Designing a minibinder against an HPr domain-containing protein from Candidatus Pacearchaeota

Target sequence: MLMTILSDRIEVDSRDFYEEDILIRDFLGIHQRPSRAIAILAGKYEGDVRISYGSCEADAKSEMEVMLLSVIGGETVRLKVSKKYENYFSVANNIISLMSSELMTPISTILVSTN

Starting binder: SLSPEEARAAEERGERRIIQLGRSADFLIELLPGLDPAEVRRRLEELGERYFYEPDPSRLAEALRATVAELIAAQ

A model of the two together, with the target as the first chain:
């Protein structure tokens, strides 16, 4: 409770991330189409969104940085969403839902997300 | 020193990395039209061979980022 109040106004904000480990179930991994979909979802959030893989980290809003992580299927990545804005949890869940899918860019998912 | 299961897993990772790097080459050629497509493919194929058995995934990711920076600088 006290930490929540302090984090709203002061320093904890810049280092306070919602973090989730995500198993990449898509056999093809995080290739170009998923990288673009991730970047679109992350781009809707004003705060920082990061994806780490081993010791490397990408700005999730950058399709190129995400693609260059070279994540293959069966690997685990860590999503980090800054808690700076109140909608962080909703954004995080949308990205987790996409990244956890056995088919990250199905046609129906693309139509719903982009329309 | 690798068990048969570990050896098989390493082979599968290397094979999937080669496939992913081929797609990364296609992506880079499309995204960055100033790059020489043959050189992009050659460099990324070399990475797939070099890191085929590498257990730490960040090694390939770091090398790929460095390779892309070099390709851009060479334009």
């Amino acid at each position: 409770m006290l930490m929540t109040i302090l984090s709203d106004r002061i320093e904890v904000d810049s280092r306070d991330f919602y973090e989730e480990d995500i198993l990449i179930r898509d056999f093809l991994g995080i290739h170009q189409r998923p990288s673009r979909a991730i970047a679109i979802l992350a781009g809707k959030y004003e705060g920082d969104v990061r994806i780490s893989y081993g010791s490397c980290e990408a700005d999730a809003k950058s399709e190129m940085e995400v693609m260059l992580l070279s994540v293959i299927g069966g690997e685990t990545v860590r999503l980090k969403v800054s808690k700076k804005y109140e909608n962080y949890f909703s954004v995080a869940n949308n990205i987790i839902s996409l990244m956890s899918s056995e088919l990250m860019t199905p046609i129906s998912t693309i139509l719903v997300s982009t329309n | 020193s690798l068990s048969p299961e570990e050896a098989r897993a390493a082979e599968e990772r290397g094979e999937r990395r080669i496939i992913q790097l081929g797609r990364s080459a296609d992506f880079l050629i499309e995204l960055l039209p100033g790059l020489d497509p043959a050189e992009v493919r050659r460099r990324l194929e070399e990475l797939g061979e070099r890191y085929f058995y590498e257990p730490d995934p960040s090694r390939l990711a770091e090398a790929l980022r460095a390779t892309v920076a070099e390709l851009i600088a060479a334009q």

Every structure and every verdict on binding here is a computed prediction, not a measurement.

Round 1. Gln20 to Asn and Ser24 to Ile, both in the binder's first helix, together improve the modelled interface. Gln20 hydrogen-bonds to the backbone of target Ile30 and Val71 and touches His31 and Ser70; the shorter Asn trades all this for contact with target Ile72. Ser24 only grazes target Met67, whereas Ile lies against Met67 and Ser70. The added nonpolar contact may outweigh the lost bonds, but neither replacement is tested alone. Both enter the current lead.

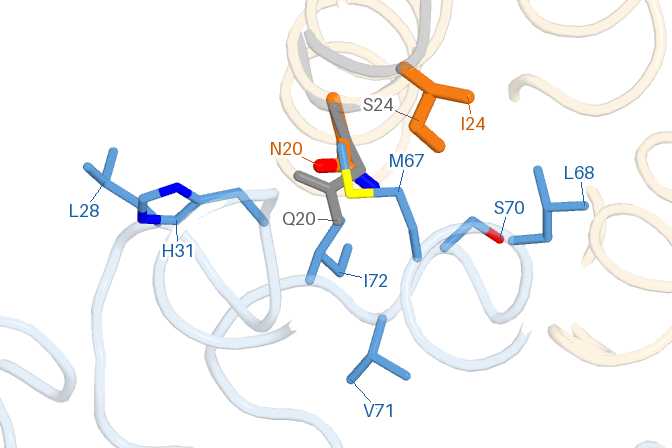
Gln20 to Asn and Ser24 to Ile near target His31, Met67, Ser70 and Ile72, with old side chains gray, new ones orange and target residues blue. These views use one predicted model apiece and draw its polar contacts as dashes; the text counts only contacts that most of the models share.

Round 2. With Val68 to Met, in the binder's third helix, the modelled interface deteriorates sharply. The compact Val rests against target Leu68, while the Met variant has no reliably predicted placement. A longer, flexible chain may not fit this spot, even though it is also hydrophobic. Val stays.

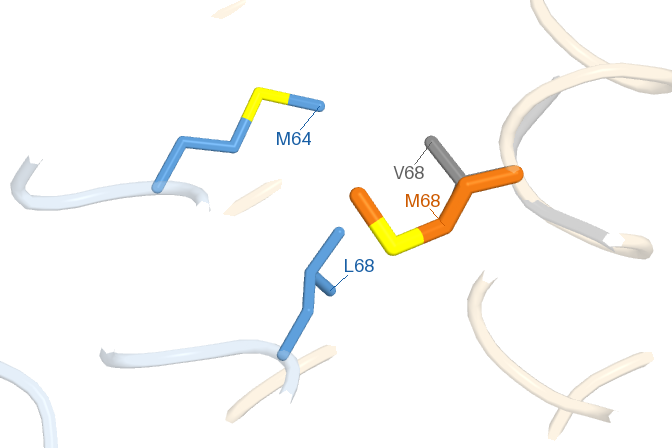
Val68 to Met, overlaid on the earlier design's pose, with target Met64 and Leu68.

Round 3. Binder Ile24 to Tyr makes the modelled interaction much weaker. Ile sits against target Met67 and Ser70, but with Tyr the prediction settles on no trustworthy arrangement. The large, rigid ring plausibly needs more room than the site offers, and the lead keeps Ile.

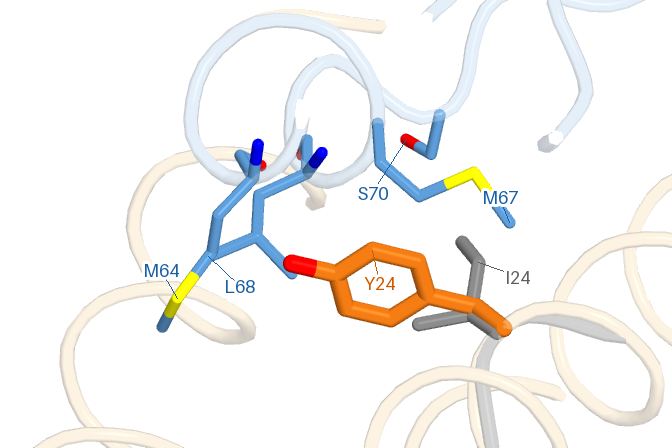
Ile24 to Tyr, superimposed on the earlier design's pose, beside target Met67, Leu68 and Ser70.

Round 4. Arg13 to Lys and Phe27 to Ile, both in the first helix, leave the modelled interaction far weaker. Lys retains Arg's contact with target Ile72 and adds a salt bridge to Glu75. Phe27 spreads across target Gln32, Glu63, Met64 and Met67, but Ile reaches only Gln32 and Met67, and binder Leu31 also loses touch with Met64. The thinner packing is a likely cause, though this round cannot separate the replacements. Neither is kept.

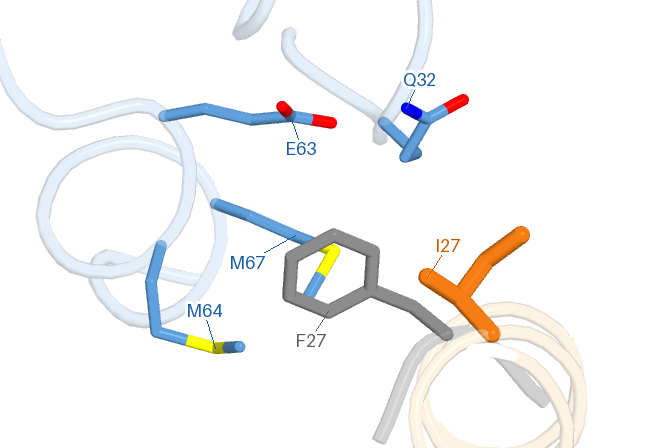
Phe27 to Ile among target Gln32, Glu63, Met64 and Met67.

Round 5. Ser58 to Glu, in the third helix, brings a large deterioration of the modelled interface. Ser nestles against target Gly54 and Ser55 and hydrogen-bonds to Ser55. Glu keeps that bond and adds one to the Ser55 backbone, but leaves Gly54. These changes hardly explain so large a loss; perhaps a long, charged chain is costly to hold against this tight turn. Ser remains.

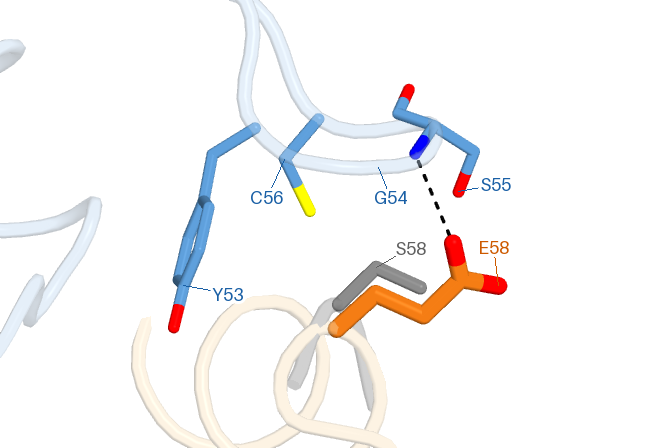
Ser58 to Glu beside target Gly54, Ser55 and Cys56.

Round 6. The binder's Asn20 to Met strengthens the modelled interaction. Asn touches only target Ile72, whereas Met lies along Gly29, His31 and Ser70. Its flexible, unbranched chain probably follows the shape of these target loops and covers them without needing a hydrogen-bond partner. Elsewhere, binder Ser58 gains a bond to the target Ser55 backbone and slips off Gly54, and binder Leu31 loses contact with target Met64. Met20 joins the current lead.

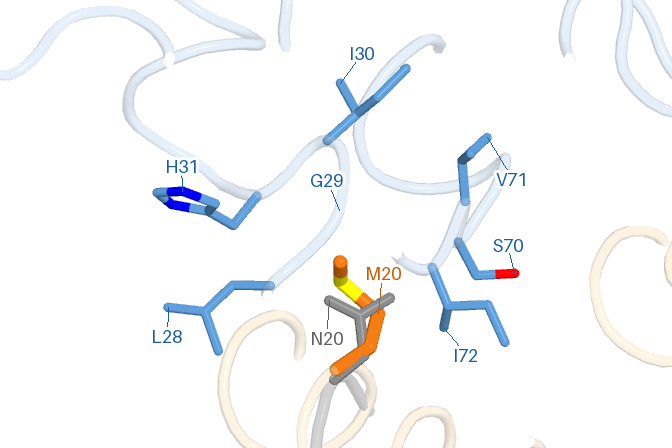
Asn20 to Met with target Gly29, His31, Ser70 and Ile72.

Round 7. When binder Ile24 changes to Leu, the modelled interaction gets weaker. Both touch target Met67, but Leu contacts Leu68 in place of Ser70. The side chains have the same size and similar hydrophobicity, so shape is the likely difference: Ile branches nearer the backbone and may better fill the space beside Ser70. Ile is retained.

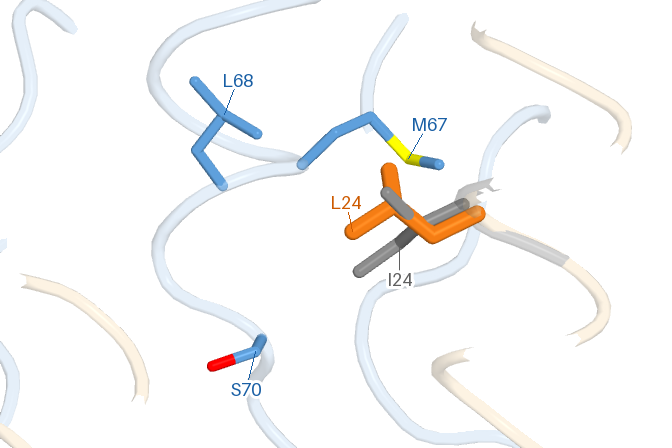
Ile24 to Leu near target Met67, Leu68 and Ser70.

Round 8. Phe27 to Tyr on the binder leaves the modelled interface essentially unchanged. The ring still covers target Gln32, Glu63, Met64 and Met67, and the new hydroxyl allows a hydrogen bond to the Met64 backbone. That bond may only repay the cost of taking the hydroxyl out of water. The lead continues with Phe.

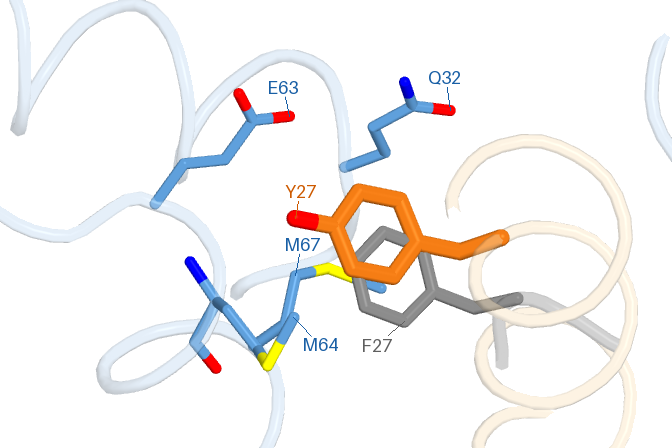
Phe27 to Tyr against target Gln32, Glu63, Met64 and Met67.

Round 9. After binder Met20 to Ile, the modelled interface deteriorates severely. Met reaches target Gly29, His31 and Ser70, but the Ile variant cannot be positioned with confidence. Hydrophobicity alone seems insufficient. Gln, Asn and Met all lack a branch next to the backbone, and Ile's branch may crowd the target loops. Met stays.

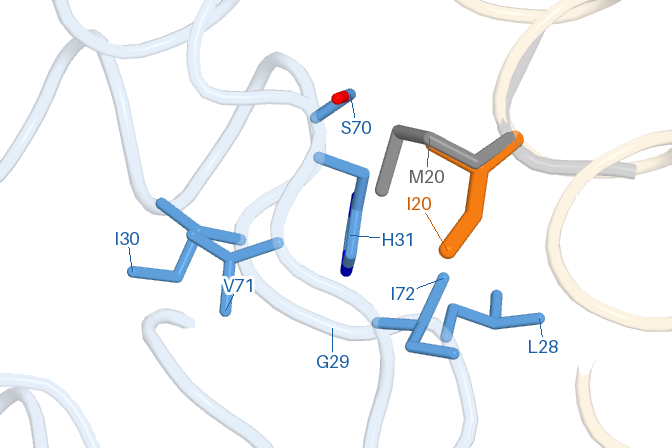
Met20 to Ile, laid over the earlier design's pose, with target Gly29, His31 and Ser70.

Round 10. Ala61 to Phe, in the third helix, weakens the modelled interaction. Ala touches target Cys56 and Leu69, and Phe extends this to Leu68. However, binder Arg65 loses its hydrogen bond to the target Glu57 backbone. The ring may shift the helix to make room for itself, which would explain why wider contact does not help. The replacement is dropped.

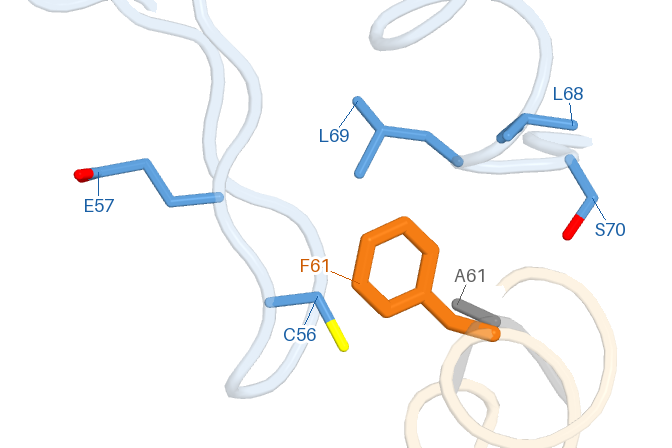
Ala61 to Phe with target Cys56, Glu57, Leu68 and Leu69.

Round 11. Pairing Ile24 to Thr with Ala61 to Arg on the binder gives a much weaker modelled interaction. In the lead, Ile24 meets target Met67 and Ser70, and Ala61 meets Cys56 and Leu69; the variant yields no dependable complex. Thr offers less nonpolar surface, while Arg brings bulk and charge to a largely nonpolar site. Either or both could be responsible, and neither is carried forward.

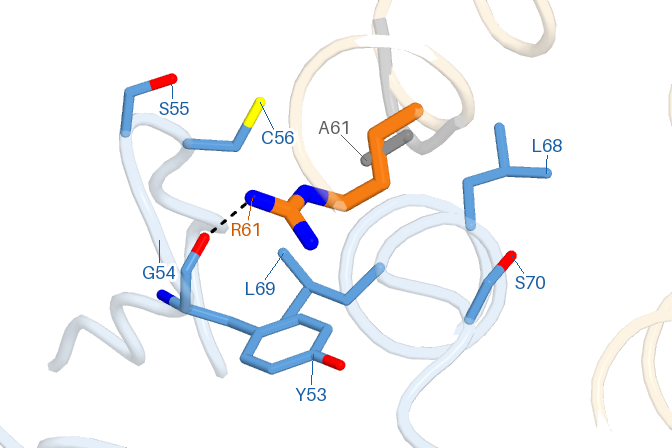
Ala61 to Arg near target Cys56, Leu68, Leu69 and Ser70.

Round 12. Binder Arg13 to Lys, this time alone, makes little difference to the modelled interface. Both side chains lean on target Ile72, and Lys again forms a salt bridge with Glu75. Ion pairs exposed to water often contribute little, which may apply here. The result also points to Phe27 to Ile as the source of the loss in round 4, although the lead has changed since then. Arg is kept.

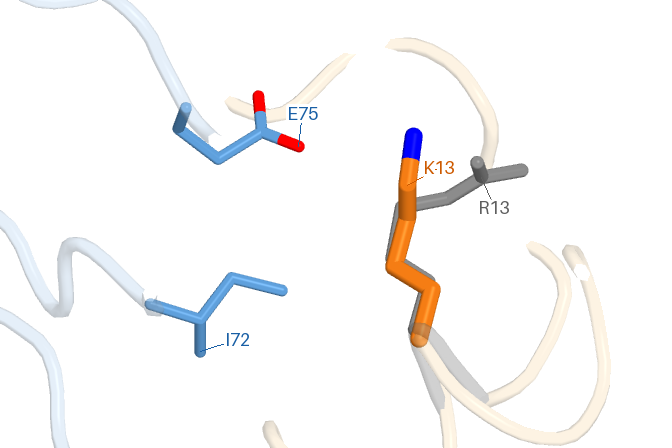
Arg13 to Lys beside target Ile72 and Glu75.

Round 13. With Arg23 to Tyr in the first helix, the modelled interaction holds about steady. Either residue rests on target Leu28, though in the variant binder Ser58 loses its bond to the target Ser55 backbone. Arg's carbon chain and Tyr's ring seem to cover the leucine equally well, so the charge appears dispensable. The lead retains Arg.

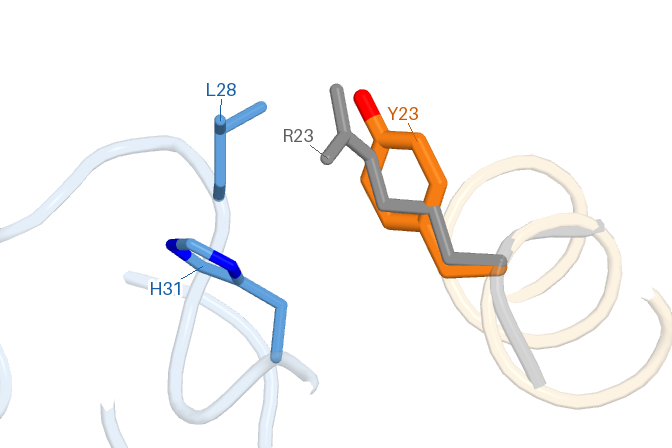
Arg23 to Tyr near target Leu28 and His31.

Round 14. The modelled interface improves with binder Ala61 to Thr. Thr preserves Ala's contacts with target Cys56 and Leu69, and adds hydrogen bonds to the Leu69 backbone and to Ser70. Unlike Phe, it is probably small enough to fit without disturbing its neighbors, with a methyl group for packing and a hydroxyl for the polar atoms nearby. Thr61 becomes part of the current lead.

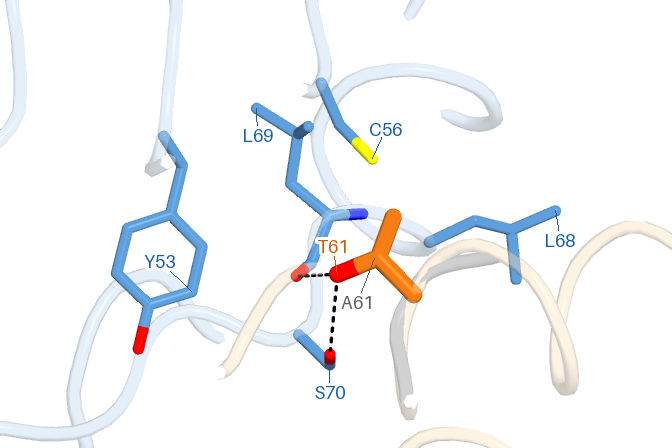
Ala61 to Thr with target Cys56, Leu69 and Ser70.

Round 15. Leu60 to Arg and Arg65 to Leu, both in the third helix, produce no clear change in the modelled interface. Leu60 merely brushes target Ser70, whereas Arg hydrogen-bonds to Tyr53 and forms a salt bridge with Glu75. Position 65 exchanges its bond to the target Glu57 backbone for contact with Leu68. Binder Arg17 also pairs with Glu75, and binder Ile19 and Met20 reach target Leu28. Meanwhile, Met20 and Thr61 lose their links to target Ser70, and binder Glu62 leaves target Cys56. Gains and losses may cancel, and neither replacement is adopted.

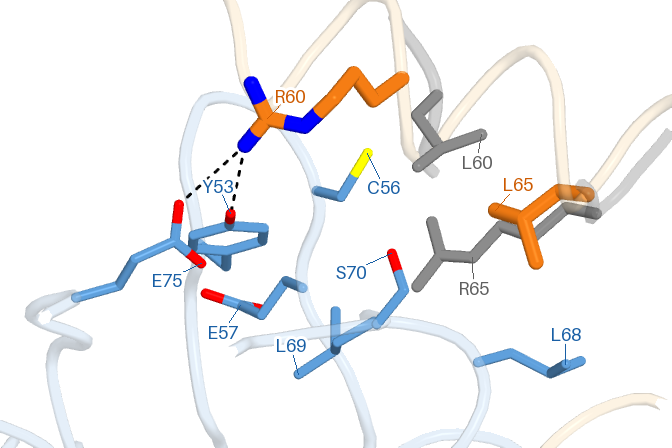
Leu60 to Arg and Arg65 to Leu with target Tyr53, Glu57, Leu68 and Glu75.

Round 16. Glu62 to Gln, in the third helix, leaves the modelled interaction about as strong as before. The similarly shaped side chains both touch target Cys56, suggesting that this contact does not depend on charge. Glu remains.

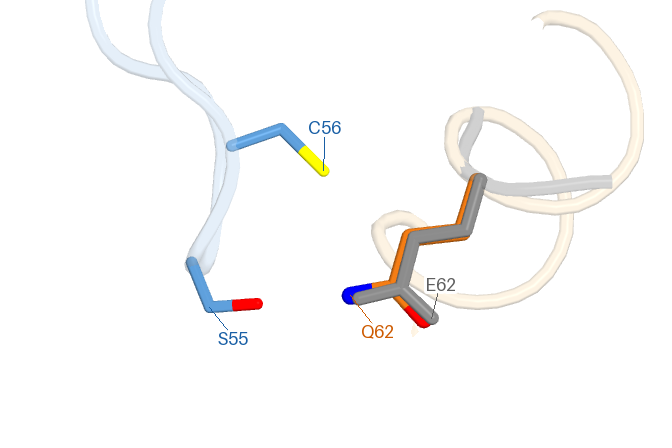
Glu62 to Gln beside target Ser55 and Cys56.

Round 17. Under Phe27 to Trp in the first helix and Ile72 to Val in the third, the modelled interface deteriorates greatly. Binder Phe27 covers target Gln32, Glu63, Met64 and Met67, while binder Ile72 scarcely reaches Met64; the variant's placement is too uncertain to read contacts from. Trp may be too large, but Val could also loosen the binder's own packing, so the cause is unresolved. Both are discarded.

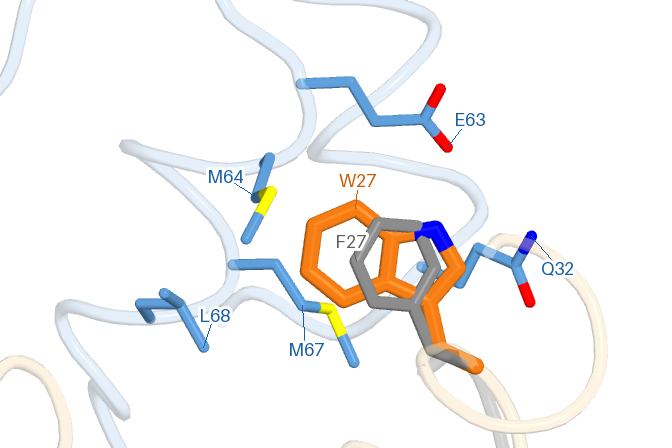
Phe27 to Trp, placed on the earlier design's pose, with target Gln32, Glu63, Met64 and Met67.

Round 18. Glu30 to Lys, in the first helix, has no appreciable effect on the modelled interaction. Each only skims target Gln32, so the reversed charge probably faces mostly water. Glu stays.

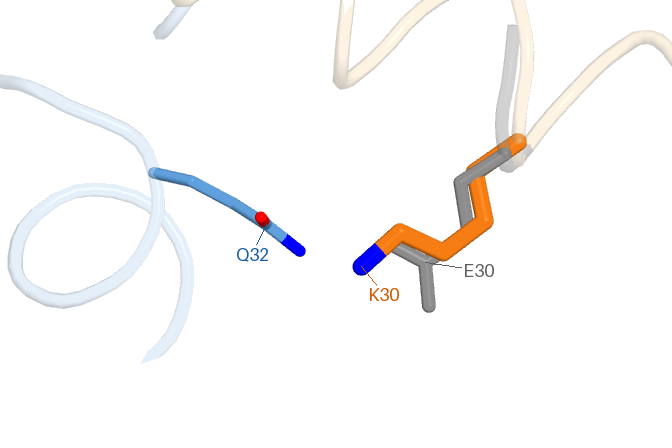
Glu30 to Lys near target Gln32.

The best design overall is the lead from round 14, which differs from the start by Gln20 to Met, Ser24 to Ile and Ala61 to Thr. Its modelled interface is much improved and is predicted with confidence.

Final binder: SLSPEEARAAEERGERRIIMLGRIADFLIELLPGLDPAEVRRRLEELGERYFYEPDPSRLTEALRATVAELIAAQ

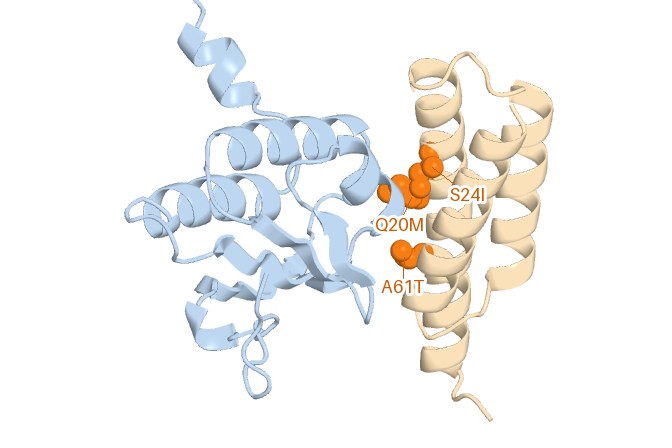
The whole final complex, with the target pale blue, the binder pale orange and side chains that differ from the start as orange spheres.

On the binder's first helix, the predictions favor closely fitted, mostly nonpolar side chains: flexible Met at 20 along target Gly29, His31 and Ser70, Ile at 24 against target Met67 and Ser70, and Phe or Tyr at 27 over target Gln32, Glu63, Met64 and Met67. On the third helix they favor small ones: Ser at 58 bonded to target Ser55, Thr at 61 bonded to target Leu69 and Ser70, and Val at 68 against target Leu68. Binder Arg16 and Leu64, never varied, add contacts with target Phe27, Ile72 and Gly73 and with target Leu68, respectively.

The predictions disfavor Ile at binder position 20, Leu or Tyr at 24, Glu at 58, Phe at 61, Met at 68 and probably Ile at 27. Thr24 with Arg61, and Trp27 with Val72, are disfavored as pairs. Positions 13, 23, 30 and 62 tolerate the replacements tried, and extra salt bridges to target Glu75 bring no predicted gain. Above all, the modelled target rewards side chains of the right size and shape, with added hydrogen bonds appearing to help where that fit is preserved and the bonding group is small.